Nanobody design against an XRE family antidote protein

The target is a bacterial plasmid maintenance system antidote protein of the XRE family.

Target sequence: MLTTATMKRRPTPPGEMLLEEYLKPAGITQVALAAKMGVPIQRVNGIIAGRRAVTAETAILLSRALGTTPELWLNLQVAVDLWDAQQRMPRGRLVARAHAPAHPAGNPVARSVRRRDR

Starting nanobody, numbered sequentially along the chain: EVQLVESGGGLVQTGGSLRLSCTASGSISGFFFMGWYRQVPGTQYELVAGITSAGFTRYEDSVKGRFTISRDNAKNTLYLQMNSLKPEDTGMYYCAGRDGVTLRQSWGQGTQVTVSS

Backbone model:
Amino acid sequence: MLTTATMKRRPTPPGEMLLEEYLKPAGITQVALAAKMGVPIQRVNGIIAGRRAVTAETAILLSRALGTTPELWLNLQVAVDLWDAQQRMPRGRLVARAHAPAHPAGNPVARSVRRRDR
Amino acid sequence: EVQLVESGGGLVQTGGSLRLSCTASGSISGFFFMGWYRQVPGTQYELVAGITSAGFTRYEDSVKGRFTISRDNAKNTLYLQMNSLKPEDTGMYYCAGRDGVTLRQSWGQGTQVTVSS
Repeated sequence: MLTTATMKRRPTPPGEMLLEEYLKPAGITQVALAAKMGVPIQRVNGIIAGRRAVTAETAILLSRALGTTPELWLNLQVAVDLWDAQQRMPRGRLVARAHAPAHPAGNPVARSVRRRDR
Repeated sequence: EVQLVESGGGLVQTGGSLRLSCTASGSISGFFFMGWYRQVPGTQYELVAGITSAGFTRYEDSVKGRFTISRDNAKNTLYLQMNSLKPEDTGMYYCAGRDGVTLRQSWGQGTQVTVSS
């Protein structure tokens, strides 16, 4: 189970997981995977390089070709997307005023403990 | 947890054949990759042959053309047909399976293959 609350580093993107944990250990080429999925090689290459997100359709095709679940790929994509978005988005409320008089407000801490009802 | 048990090892003369079997205590359909690994005393484990759930196979160069891996999901069994055996094929052979979701690897206890000259 991977969540942003427990991760200290960027979670493994689906393309890296695909290449390092499935293709390389099993000796499957990107061309062979694309052929099995019935998609152009550029879709597989783009996912591996991190230039293309895994969509629901692609997750289903990957799961059929590799004997996994579609949720495995989608969950990896969601985790990395959420982490990336949090790095781009200011989280000033999470660190605001904790030590305002002595602490400069130039480096937000994105997931500071927040008190929130609901 | 799926348990794996190897069988079919033994003593055989150079040029002979053996068929190894690996029987699982449950379904192997969840294993993305299954393989046979061998260890020669004083060495690290080496993948001898592997097969995916979709039927992709890979073989160590030294066994290509002599060994054939196969997988029978209905019988929850992995096989290794070993032909034209050589003394360098001697070692402890282990069956292993890698779960397609958790990536955990399950290992058998091994079966000894000894090829006499």

All structures and binding effects here come from computation, not measurement.

1. The F32P, F56V variant is predicted to be a far weaker binder than the starting design. In that design, CDR1's Phe32 packs against target Tyr22, Ala26 and Leu66, and CDR2's Phe56 against target Ile28, Ala32 and Lys36. Without these rings no reliable pose emerges, and the two edits cannot be separated.

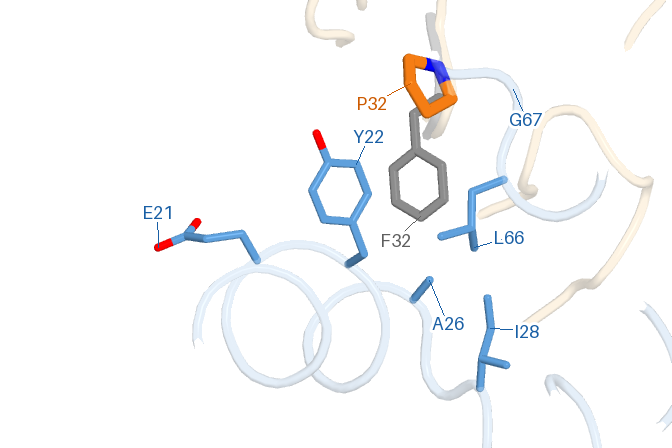
F32P overlaid on the earlier pose near target Tyr22, Ala26 and Leu66, with the old side chain gray, the new one orange and target residues blue. Only one of the repeated predictions is pictured each time, with dashes for its possible hydrogen bonds; a bond that most other predictions lack is treated as absent in the text.

2. In the R58L variant, the predicted interaction is greatly weakened. Arg58 in CDR2 hydrogen-bonds to the backbone of target Pro25 and lies against Ala26 and Gly27. Leucine's side chain cannot make that bond, which may be why the variant finds no convincing pose.

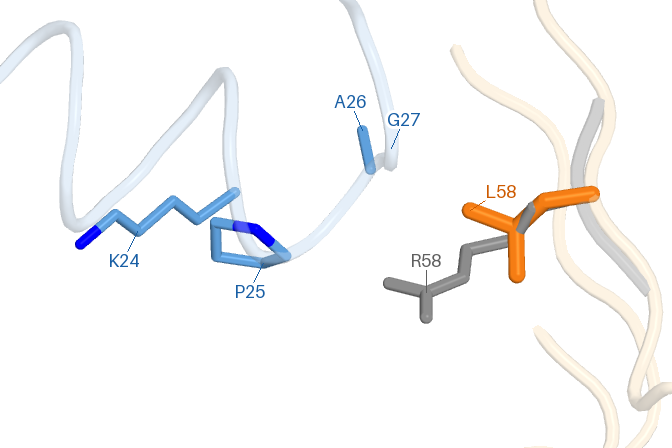
R58L overlaid on the earlier pose, with target Lys24, Pro25, Ala26 and Gly27.

3. Against the current lead, still the starting design, the F32V, F56L variant's modelled hold is far looser. Both side chains stay hydrophobic, yet the binding position becomes uncertain. Hydrophobicity alone apparently cannot replace this pair of rings.

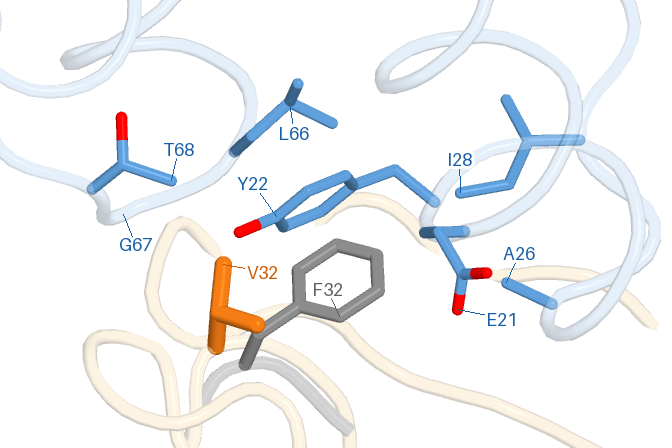
F32V with target Tyr22, Ala26, Ile28 and Leu66.

4. The G100Y, V101I variant is expected to bind about as well as the current lead, and is not kept. In CDR3, Tyr100 retains glycine's backbone hydrogen bond to target Tyr22 and adds packing against Thr68 and Thr69. Ile101 loses valine's faint contact with target Leu72, and the binder's Phe32 leaves target Ala26, so gains and losses may cancel.

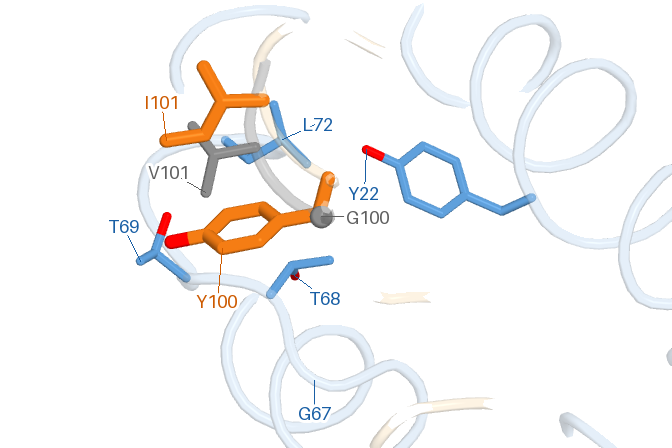
G100Y and V101I with target Tyr22, Thr68, Thr69 and Leu72.

5. In the A54Q, G100A variant, the computed interaction is strengthened, making it the current lead. Ala54 in CDR2 touches only target Ala65, whereas Gln54 also reaches Leu66 and Gly67, and its backbone hydrogen-bonds to Lys36. Ala100 keeps the backbone bond to target Tyr22 and adds contact with Thr68. Either edit, or both, could supply the gain.

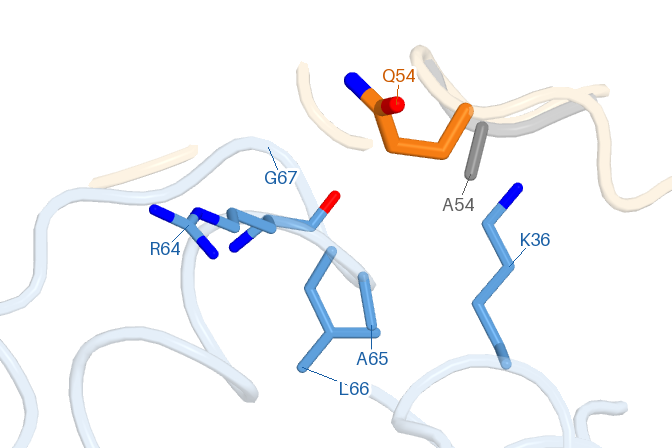
A54Q with target Lys36, Ala65, Leu66 and Gly67.

6. The F33W, Q54I variant's predicted hold is looser than the current lead's. Trp33 in CDR1 meets only target Ala26, as phenylalanine does. Ile54 rests against target Lys36 and Ala65, but the hydrogen bond and the contacts with Leu66 and Gly67 disappear. The binder's Arg58 also loses target Ala26. Neither edit can be blamed alone.

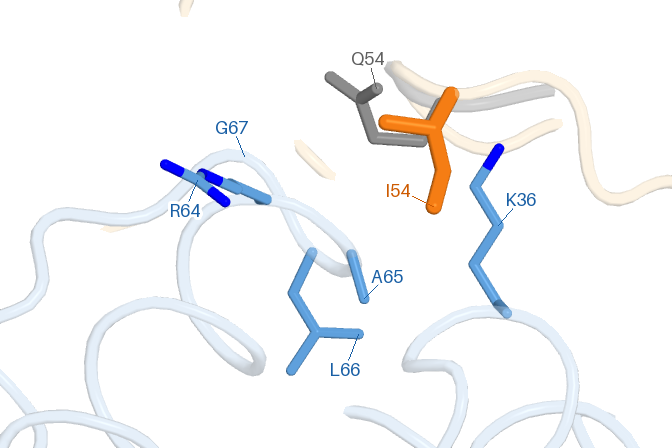
Q54I with target Lys36, Ala65, Leu66 and Gly67.

7. The R58T, T102S variant is modelled as a weaker binder than the current lead. Here Arg58 hydrogen-bonds to the backbones of target Lys24 and Pro25, while the shorter threonine only grazes Ala26 and Gly27. A new bond from the binder's Arg98 to the target's Glu21 backbone does not compensate. Binder position 102 makes no lasting contact either way, so losing arginine is the likelier cause.

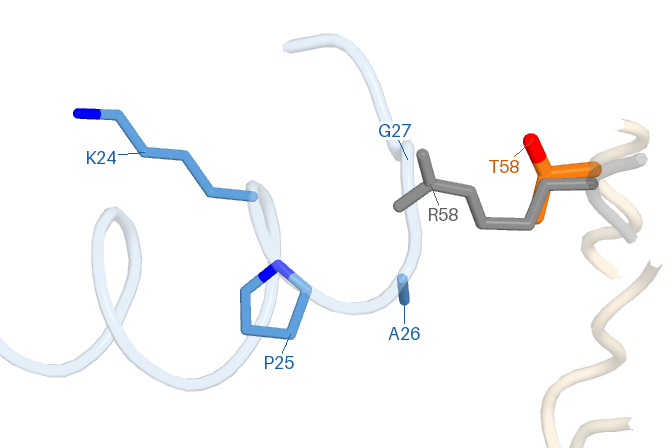
R58T with target Lys24, Pro25, Ala26 and Gly27.

8. In the F32Y variant, the predicted interaction is weakened. Tyrosine still packs against target Tyr22 and Leu66 and gains a hydrogen bond to the Tyr22 backbone, but it loses Ala26 and the pose shifts. The added hydroxyl may fit poorly in this largely nonpolar site.

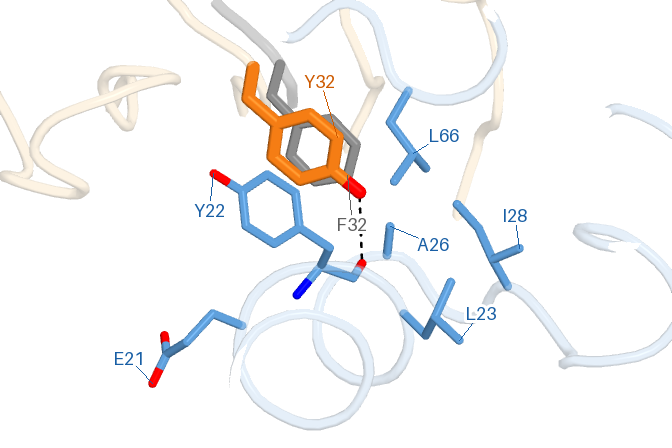
F32Y with target Tyr22, Ala26 and Leu66.

9. The F33L variant's computed hold is firmer, and it becomes the current lead. Phe33 touches only target Ala26, while Leu33 packs against both Pro25 and Ala26. A branched aliphatic side chain seems to fit these small nonpolar residues at the helix end better than a flat ring.

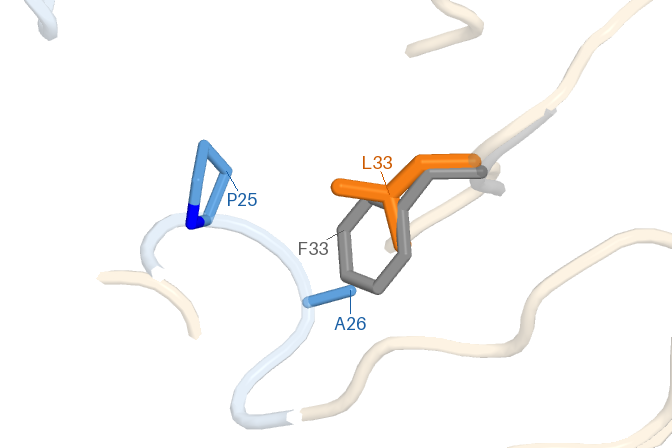
F33L with target Pro25 and Ala26.

10. The V101N variant is predicted to be a stronger binder and takes over as the current lead. Valine only brushes target Tyr22, Thr69 and Leu72. Asparagine packs against Thr68 and hydrogen-bonds to both the backbone and side chain of Thr69. Its amide appears well matched to this polar loop, outweighing the lost contact between the binder's Gln54 and target Gly67.

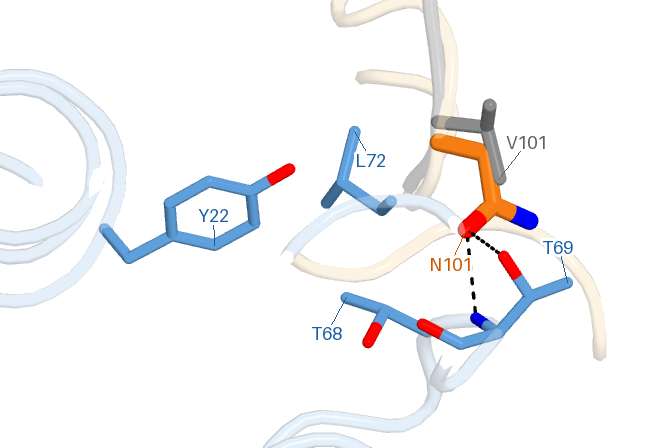
V101N with target Tyr22, Thr68, Thr69 and Leu72.

11. In the R98F variant, the modelled interaction is greatly weakened. Arg98 in CDR3 forms a salt bridge with target Glu21, whereas the uncharged phenylalanine finds no stable contact. The charge pair is probably a major anchor.

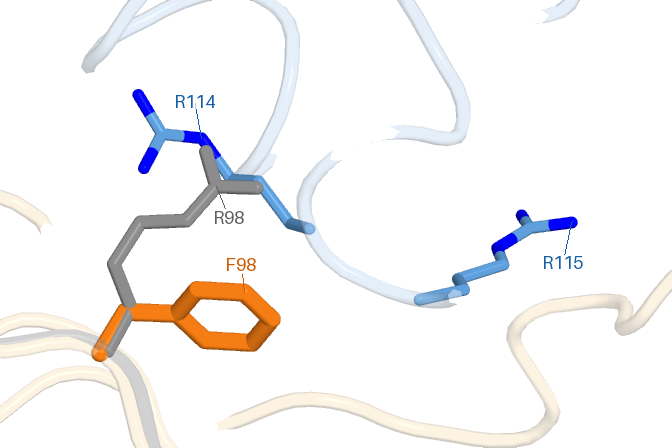
R98F, with the old binder overlaid on the new pose and target Arg114 and Arg115 drawn.

12. With F32Y, now made on the current lead carrying Leu33 and Asn101, the predicted hold is again looser. Tyrosine keeps all three of phenylalanine's partners, target Tyr22, Ala26 and Leu66, and bonds to the Tyr22 backbone. The contacts do not explain the drop, though burying a hydroxyl may cost more than its bond returns.

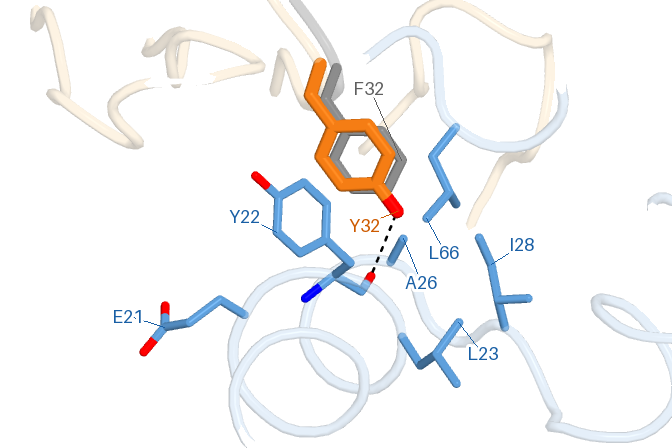
F32Y with target Glu21, Tyr22, Ala26 and Leu66.

13. The F56L variant is expected to be a weaker binder than the current lead. Phe56 spans target Ile28 and Lys36, but leucine reaches only Ile28. Nearby, the binder's Phe32 picks up target Ile28, and its Gln54 trades target Leu66 for Lys36. This rearrangement apparently cannot replace the ring's broad surface.

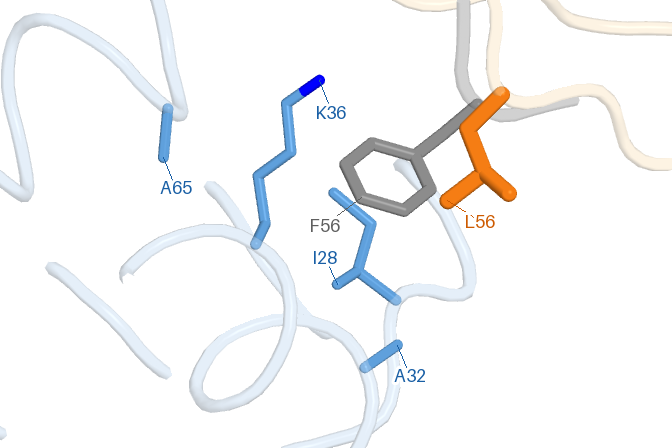
F56L with target Ile28, Ala32, Lys36 and Ala65.

14. In the S53G variant, the computed interaction is roughly preserved, and the current lead stays. Ser53 in CDR2 hydrogen-bonds to the target's Leu66 backbone in the starting design, but by now only skims Leu66 and Gly67. Glycine makes no consistent contact, so little seems to be lost.

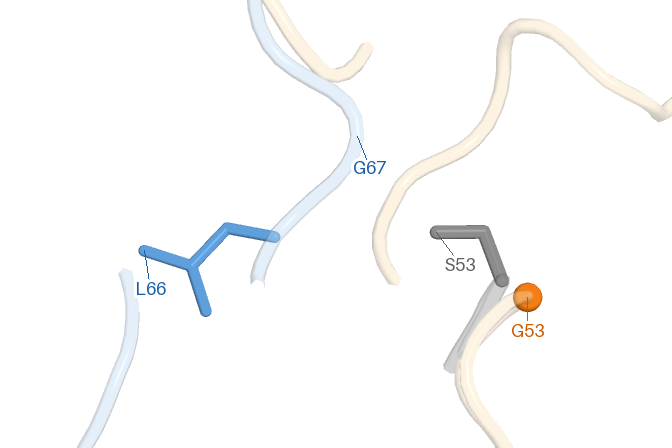
S53G with target Leu66 and Gly67.

15. The F32A variant's modelled hold is far looser than the current lead's. Alanine loses target Tyr22 and Ala26 and scarcely reaches Leu66. The binder's Phe56 gains target Ala32 and its Arg98 bonds to the target's Glu21 backbone, but neither makes up the loss. This single edit points to Phe32 as a central hydrophobic anchor.

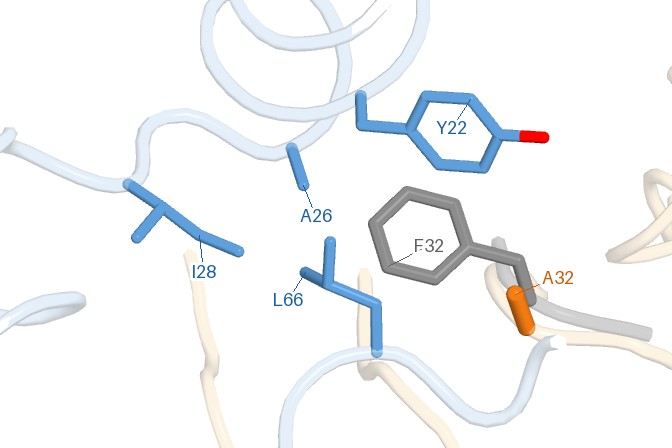
F32A with target Tyr22, Ala26, Ile28 and Leu66.

16. The A100L variant is predicted to be a far weaker binder than the current lead. Leucine keeps the backbone bond to target Tyr22 and the contact with Thr68, and both it and the binder's Gln54 gain target Gly67. However, the binder's Asn101 loses its packing against target Thr68. Leucine may disturb that neighbor, but the contacts hardly explain so large a drop. Bulk alone is an unlikely cause, since Tyr100 is tolerated alongside Ile101 in variant 4.

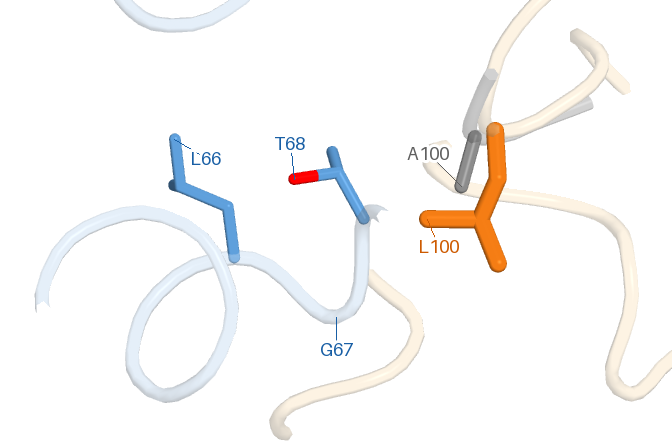
A100L with target Leu66, Gly67 and Thr68.

The best design overall is variant 10, carrying F33L, A54Q, G100A and V101N. It is predicted to bind far better than the starting nanobody, and its interface is modelled with confidence.

Final sequence: EVQLVESGGGLVQTGGSLRLSCTASGSISGFFLMGWYRQVPGTQYELVAGITSQGFTRYEDSVKGRFTISRDNAKNTLYLQMNSLKPEDTGMYYCAGRDANTLRQSWGQGTQVTVSS

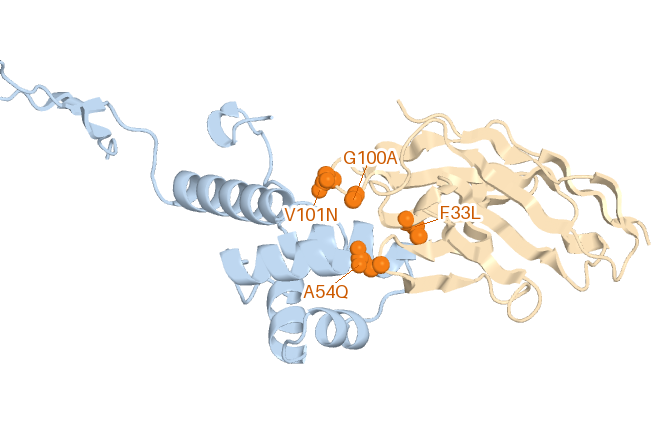
The final complex, with the target pale blue, the binder pale orange and side chains that differ from the start as orange spheres.

For this target, the predictions favor a hydrophobic center with specific polar contacts around it. The binder's Phe32 fills the site formed by target Tyr22, Ala26 and Leu66, while Phe56 covers target Ile28 and Lys36. Leucine suits binder position 33 against target Pro25 and Ala26. The binder's Leu103, never varied, rests on target Glu21 and Tyr22.

The favored polar residues are Arg58 for the target's Lys24 and Pro25 backbone, Arg98 for target Glu21, and Asn101 for target Thr68 and Thr69. Gln54, against target Ala65 and Leu66, and Ala100, whose backbone bonds to target Tyr22, are supported as a pair. Ser53 appears dispensable.

The predictions argue against shrinking either phenylalanine, adding a hydroxyl at position 32, replacing either arginine with an uncharged residue, or placing leucine at position 100 beside Asn101. An extra contact or hydrogen bond does not by itself bring stronger predicted binding.